# Reading the interface of a minibinder for a plasmid stabilization system protein

The surface this binder covers is mostly helical, with exposed aromatic and aliphatic side chains bordered by charged ones and a strand at one edge. It belongs to a plasmid stabilization system protein from candidate-phyla bacteria. The binder, 94 residues long, lays two helices across it. Every structure and binding effect here is a computer prediction, not a measurement.

Target sequence: MELRFRESAVVDVRTFVTSYIEGFFELYSDTGIWSEDAILQNVFSNGEKLFRDLYDAIEMQLSGSRVLGRKKLDRGWYECRFRSGTRLIIVYYSEDKKARIRWIESMHIERKPIIF

Starting binder: NRKERKRIIRLLELLIFLYMGLIEMAQNAINRADERYEEEKKENGDDEEEQEEAERKYYRKKRLLLLFISVAERFIRRLERELEREREELRESQ

Each variant is made from the running best, initially the starting binder, and compared with it. Edited residues always belong to the binder.

## 1. Leu22Gln

Leu22, in helix 1, rests against target Thr18, Ile21 and Phe44. Is Leu22Gln predicted to strengthen binding?

Prediction: No, binding stays about the same, and the edit is not kept. Glutamine trades those contacts for a hydrogen bond to Thr18, which may offset the lost packing.

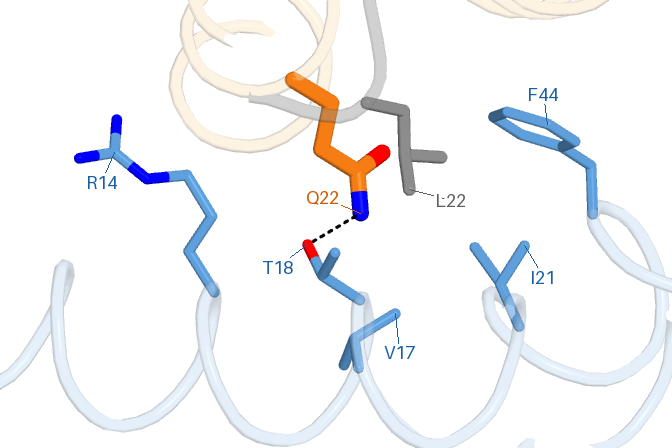
Leu22Gln near target Thr18, Ile21 and Phe44, with the old side chain gray, the new one orange and target residues blue. Dashes in these pictures mark polar contacts in a single prediction; some don't hold up in repeat predictions, and the text doesn't count them.

## 2. Leu14Ile

Leu14, in helix 1, nestles among target Phe5, Val10, Phe51 and Tyr55. Does the modelled Leu14Ile variant bind more tightly than the running best?

Prediction: Yes, more tightly, and it becomes the running best. Isoleucine touches the same residues, so the contacts do not explain the gain. Its branching, nearer the backbone, may fit this hydrophobic patch better.

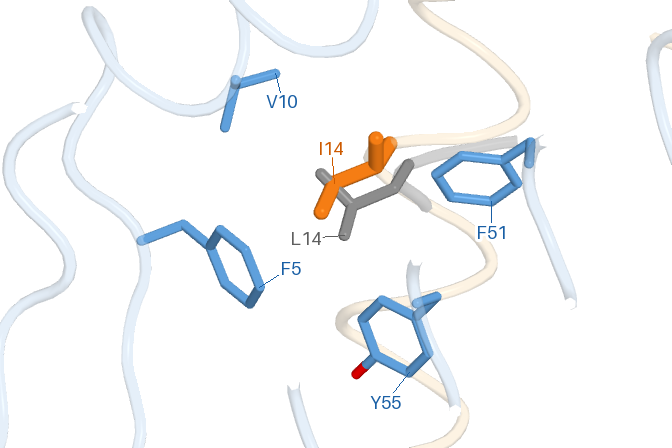
Leu14Ile among target Phe5, Val10, Phe51 and Tyr55.

## 3. Glu24Asn

Glu24, in helix 1, forms a salt bridge with target Arg14. Would switching to the Glu24Asn variant improve predicted binding?

Prediction: No, it is a setback, and Glu24 stays. Shorter and uncharged, asparagine finds no lasting partner, and binder Arg10 loses its hydrogen bond to target Tyr55. The missing charge pair is the likely cost.

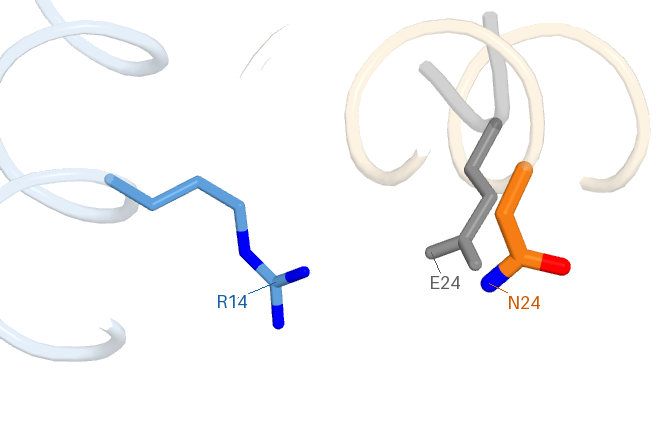
Glu24Asn beside target Arg14.

## 4. Arg60Met

Arg60, in helix 2, only grazes target Trp34. Does Arg60Met bring about stronger computed binding?

Prediction: No, binding weakens, and the edit is dropped. Methionine makes no steady contact, while binder Arg10 swaps its hydrogen bond to target Tyr55 for a salt bridge with target Glu2. These distant shifts offer no clear explanation.

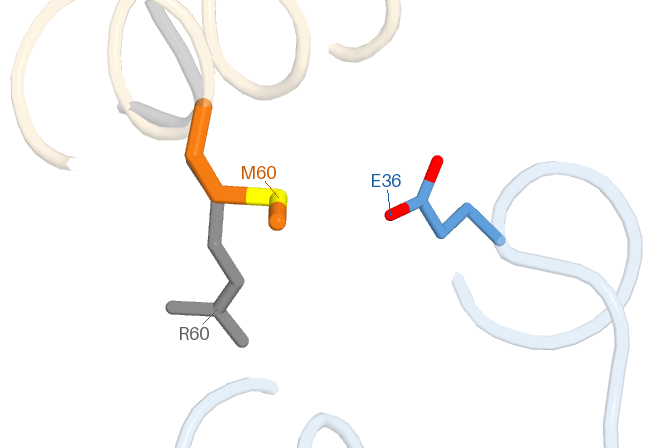
Arg60Met near target Glu36, with the old binder overlaid on the new pose.

## 5. Leu15Pro

Leu15, in helix 1, lies against target Glu48 and Phe51. Is Leu15Pro expected to increase affinity?

Prediction: No, a large decrease is expected, so Leu15 stays. Proline loses both contacts, and binder Arg7 loses its hold on target Tyr55 and Asp56. Lacking a backbone amide hydrogen, proline probably distorts this stretch of helix.

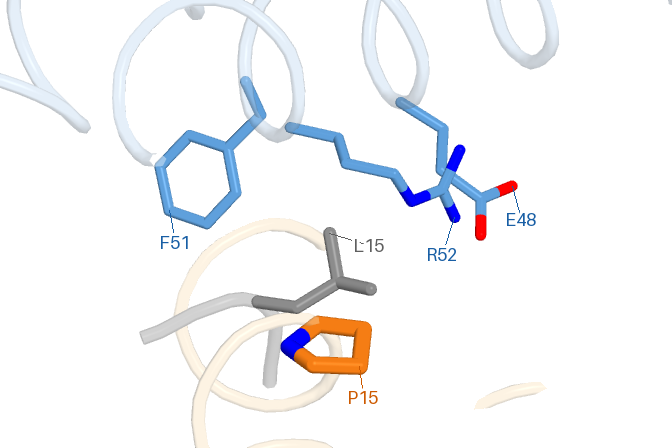
Leu15Pro facing target Glu48, Phe51 and Arg52.

## 6. Arg10Trp, Arg60Leu and Ala72Gly

Arg10, in helix 1, hydrogen-bonds to target Tyr55 and the backbone of target Leu3, and pairs with target Glu59. In helix 2, Arg60 brushes target Trp34 and Ala72 sits against target Phe44. By the best estimate, do these edits strengthen, weaken or preserve binding?

Prediction: They weaken it greatly, by this estimate, and none is kept. Trp10 replaces its polar links with packing on target Phe5 and Tyr55, Leu60 has no steady partner, and Gly72 hardly reaches Phe44. Lost polar bonds and a more flexible helix could both contribute, but no edit can be singled out.

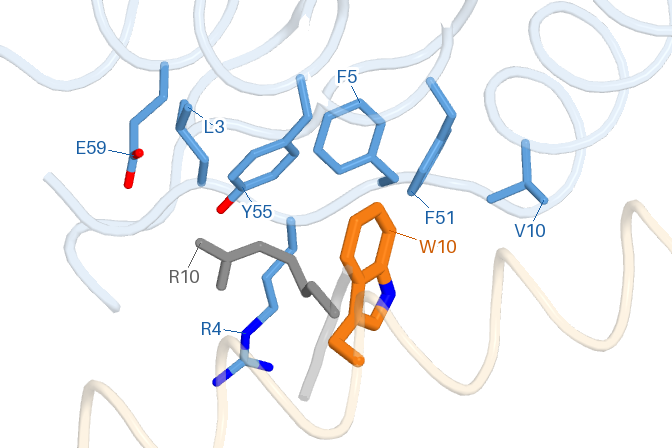
Arg10Trp near target Leu3, Phe5, Tyr55 and Glu59.

## 7. Leu15Met

Leu15 still contacts target Glu48 and Phe51 from helix 1. Is Leu15Met predicted to strengthen binding?

Prediction: No, binding gets weaker, and leucine remains. Methionine keeps both contacts and adds target Arg52, so lost contacts cannot explain the result. Ordering its longer, flexible chain may cost more than the extra reach repays.

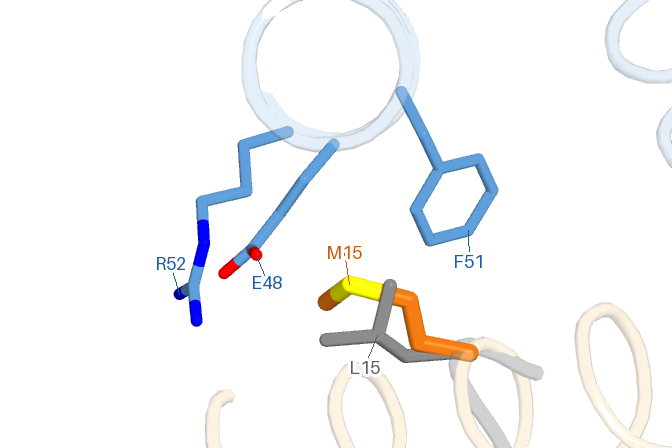
Leu15Met beside target Glu48, Phe51 and Arg52.

## 8. Arg60Ala

Arg60, in helix 2, has only its faint contact with target Trp34. Does the modelled Arg60Ala variant bind more tightly than the running best?

Prediction: No, less tightly, so it is set aside. Alanine has no steady contact, and binder Arg10 again loses its hydrogen bond to target Tyr55. Since methionine also fares worse, arginine's charge may matter near target acids such as Glu36, though no direct contact shows this.

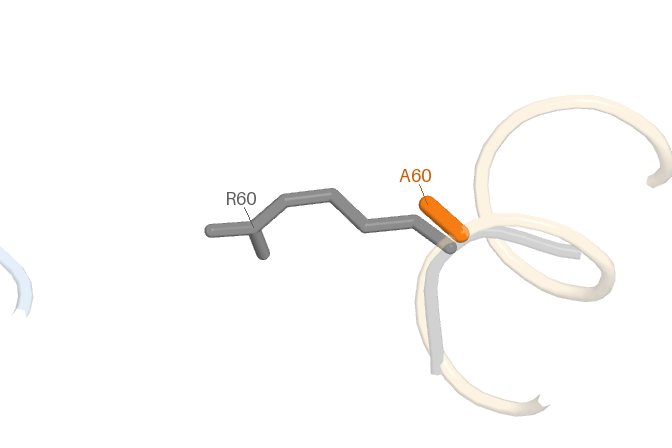
Arg60Ala, with the old binder overlaid on the new pose and no target residue close enough to draw.

## 9. Arg10Glu, Arg32Gln and Leu64His

In helix 1, Arg10 links to target Leu3, Tyr55 and Glu59, and Arg32 pairs with target Glu22. Leu64, in helix 2, packs against target Phe25, Glu36, Ile39 and Leu40. Would adopting these edits improve predicted binding?

Prediction: No, they are a setback and are discarded. Glu10 retains only the Tyr55 hydrogen bond, Gln32 loses its partner, and His64 touches only Glu36, forming a hydrogen bond. Binder Arg7 picks up Glu59, but the lost charge pairs and hydrophobic packing probably outweigh that together.

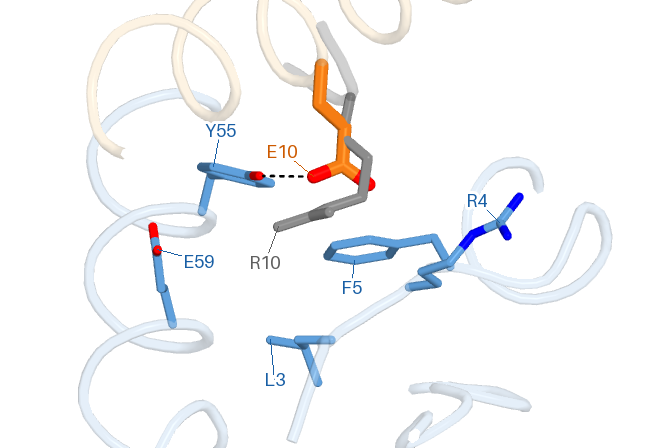
Arg10Glu near target Leu3, Tyr55 and Glu59.

## 10. Leu18Ile

Leu18, in helix 1, touches target Val17 and Phe51. Does Leu18Ile bring about stronger computed binding?

Prediction: Yes, stronger binding results, and this is the new running best. Isoleucine keeps both contacts and adds target Arg14. Binder Tyr19 gains a hydrogen bond to the target Glu48 backbone and binder Leu22 meets target Phe44, although binder Arg10 releases target Tyr55. The altered branching may seat the helix more snugly.

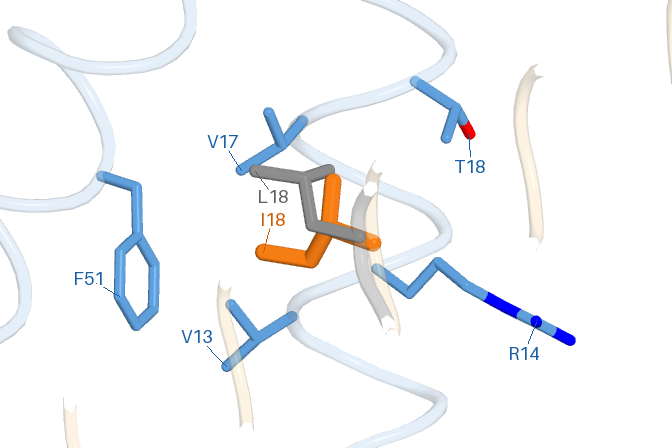
Leu18Ile among target Arg14, Val17 and Phe51.

## 11. Lys57Arg

Lys57, in helix 2, has no steady contact with the target. Is Lys57Arg expected to increase affinity?

Prediction: No, little change is expected, and Lys57 stays. Arginine keeps the charge and likewise finds no partner, which probably explains the tie.

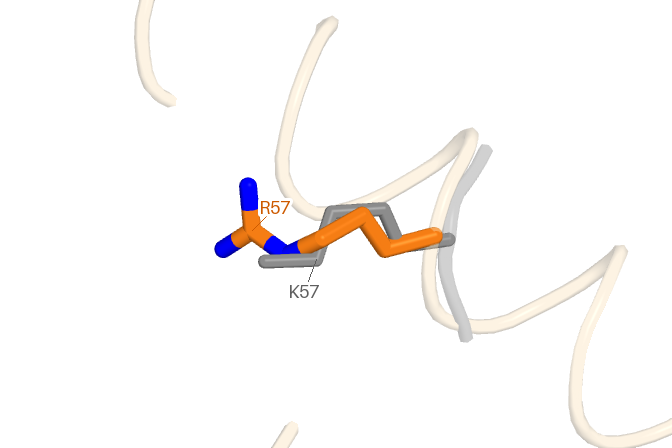
Lys57Arg, with no target residue close enough to draw.

## 12. Ile14Val, Ala72Gly and Phe75Tyr

Ile14, in helix 1, now contacts target Phe5, Val10 and Phe51. In helix 2, Ala72 and Phe75 both meet target Phe44, and Phe75 also touches target Ser45. What is the best estimate: stronger, weaker or unchanged binding?

Prediction: Weaker, by this estimate, so none is carried forward. Val14 loses Phe5 and Gly72 scarcely touches Phe44, while Tyr75 adds packing and a hydrogen bond to target Glu48. The two smaller side chains may leave gaps, though their effects are not separated.

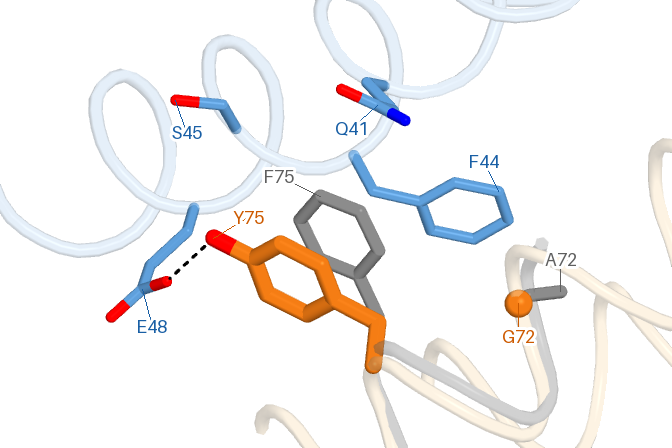
Phe75Tyr and Ala72Gly near target Phe44, Ser45 and Glu48.

## 13. Asn31Lys

Asn31, in helix 1, makes no lasting contact with the target. Is Asn31Lys predicted to strengthen binding?

Prediction: No, binding stays about the same, and the edit is not kept. Lysine also goes unpaired, so its added charge seems to contribute little.

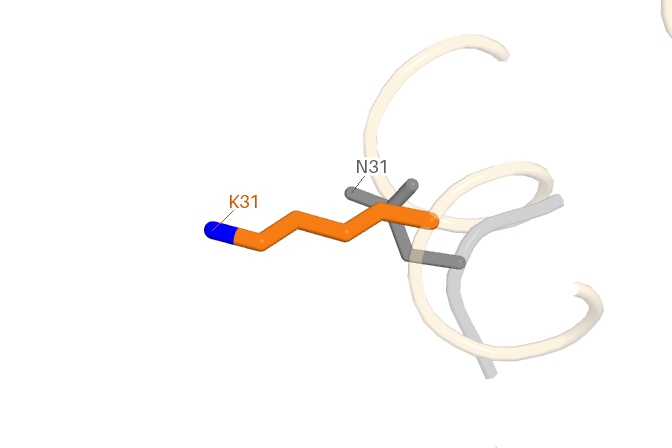
Asn31Lys, with no target residue near enough to show.

## 14. Leu15Asn

Leu15, in helix 1, leans on target Glu48 and Phe51. Does the modelled Leu15Asn variant bind more tightly than the running best?

Prediction: No, about as tightly, so leucine stays. Asparagine still touches Phe51 and hydrogen-bonds to Glu48. Binder Arg10 gains contacts while binder Tyr19 and Leu22 lose some. Taken with proline and methionine, this suggests that size and an intact helix matter more here than hydrophobicity.

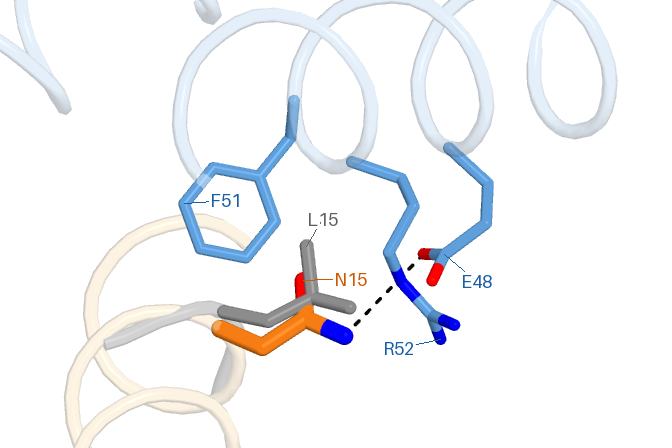
Leu15Asn against target Glu48, Phe51 and Arg52.

## 15. Ile18Leu, Gly21Gln and Ala72Leu

In helix 1, Ile18 contacts target Arg14, Val17 and Phe51, and Gly21 just brushes Arg14. Ala72, in helix 2, meets target Phe44. Would switching to this variant improve predicted binding?

Prediction: No, it is a large setback and is dropped. Leu18 keeps only Arg14, Gln21 packs against and hydrogen-bonds to that arginine, and Leu72 still touches Phe44, which binder Tyr19 loses. Undoing Leu18Ile probably costs something, and added bulk at the other sites may push the helices off the surface.

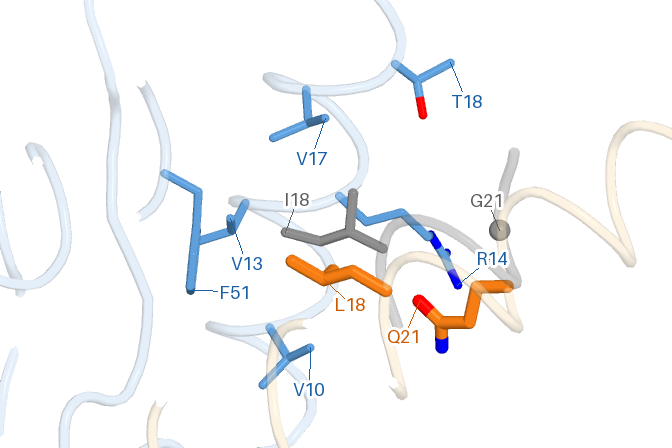
Ile18Leu and Gly21Gln near target Arg14, Val17 and Phe51.

## 16. Arg7Tyr, Leu11Tyr and Phe75Lys

In helix 1, Arg7 touches target Tyr55 and Glu59 and pairs with target Asp56, while Leu11 lies on target Phe51, Arg52 and Tyr55. Phe75, in helix 2, contacts target Phe44 and Ser45. Do these edits bring about stronger computed binding?

Prediction: Yes, stronger binding results, and the variant becomes the running best. Both tyrosines preserve the earlier packing. Tyr7 hydrogen-bonds to Asp56, and Tyr11 adds a backbone hydrogen bond with Tyr55. Lys75 keeps Phe44 and forms a salt bridge with target Glu48. Each plausibly suits a site mixing aromatic and charged groups, but the credit belongs to the set.

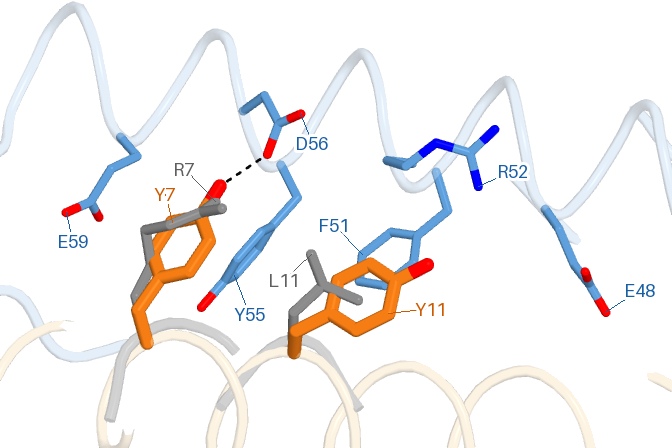
Leu11Tyr and Arg7Tyr near target Phe51, Arg52, Tyr55, Asp56 and Glu59.

## 17. Leu22Ala, Lys61Tyr and Val71Ile

Leu22, in helix 1, touches target Thr18 and Ile21. In helix 2, Lys61 has no steady partner and Val71 meets target Phe44. Are these edits expected to increase affinity?

Prediction: No, little change is expected, and none is kept. Ala22 nearly loses contact, Tyr61 reaches target Phe25 and Ser29, and Ile71 adds target Leu40. Gains and losses may cancel, or position 22 may simply be tolerant, as glutamine suggested.

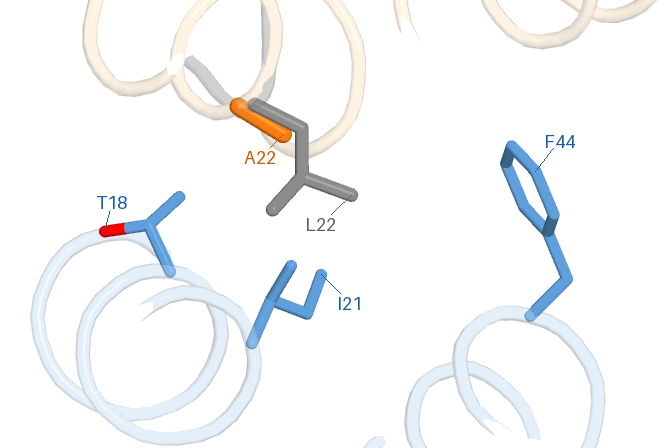
Leu22Ala near target Thr18, Ile21 and Phe44.

## 18. Arg74Gln

Arg74, in helix 2, has no steady target partner. By the best estimate, does Arg74Gln strengthen, weaken or preserve binding?

Prediction: It roughly preserves it, by this estimate, and Arg74 stays. Glutamine makes no lasting contact either, so this charge appears dispensable.

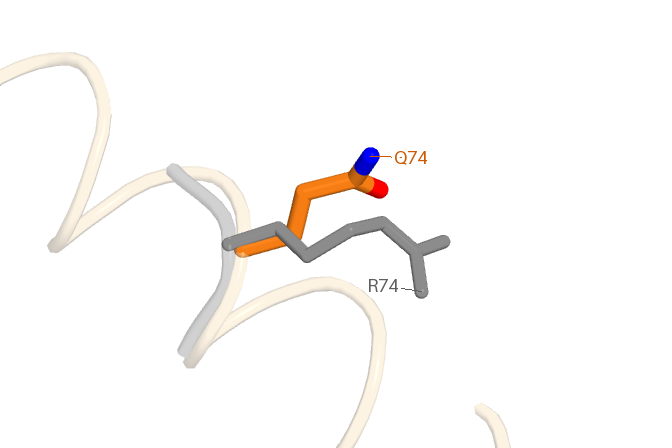
Arg74Gln, with no target residue close enough to draw.

## 19. Glu52Lys

Glu52, in helix 2, makes no steady contact with the target. Is Glu52Lys predicted to strengthen binding?

Prediction: No, binding stays about the same, and the edit is not kept. Lysine also finds no partner, probably because the site lies too far from the target.

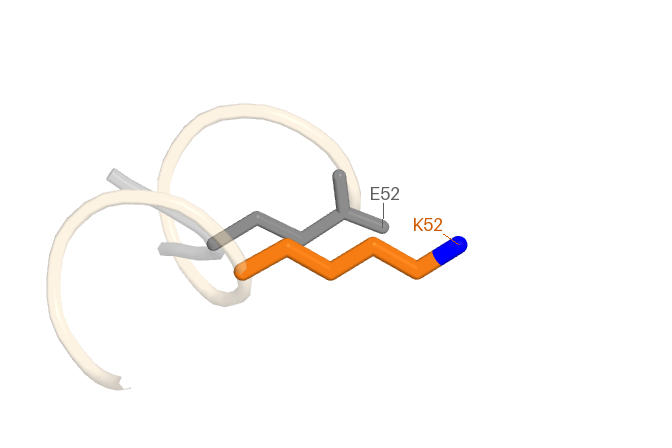
Glu52Lys, with no target residue near enough to show.

## The final design

Variant 16 is the best overall, carrying Arg7Tyr, Leu11Tyr, Leu14Ile, Leu18Ile and Phe75Lys. It is predicted to bind far better than the starting binder, and its interface is modelled with confidence.

Final binder: NRKERKYIIRYLEILIFIYMGLIEMAQNAINRADERYEEEKKENGDDEEEQEEAERKYYRKKRLLLLFISVAERKIRRLERELEREREELRESQ

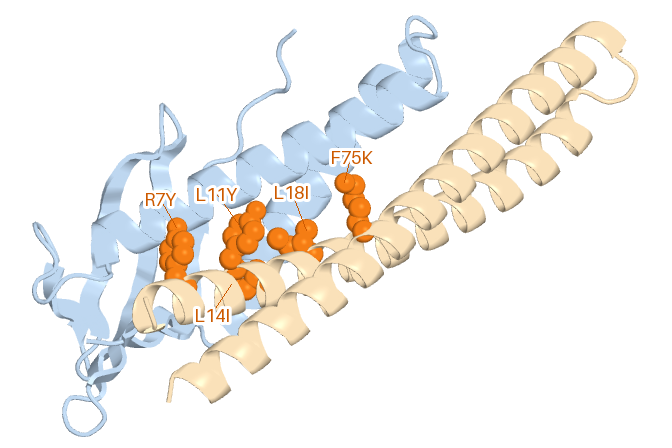
The final complex, with the target pale blue, the binder pale orange and the side chains changed from the start as orange spheres.

## What does this target want from a binder?

The predictions favor isoleucine over leucine at binder positions 14 and 18, against target Phe5, Val10, Val17 and Phe51. They also favor, as a set, tyrosines at 7 and 11 around target Tyr55 and lysine at 75 beside target Glu48. Binder Leu64, Phe68, Val71 and Ala72 supply nonpolar cover for the patch around target Phe25, Leu40 and Phe44, though none is tested alone.

At the edges, the predictions favor complementary charge: binder Glu24 for target Arg14 and, on evidence from combined edits only, binder Arg10 and Arg32 for target Glu59 and Glu22. Binder Arg60 is also preferred, despite its minimal contact.

The predictions argue against proline or methionine at binder position 15, where leucine and asparagine both serve, and every combination replacing Ala72 fares worse. Position 22 appears tolerant, and the edits tried at 31, 52, 57 and 74, which lack steady target contacts, make little predicted difference.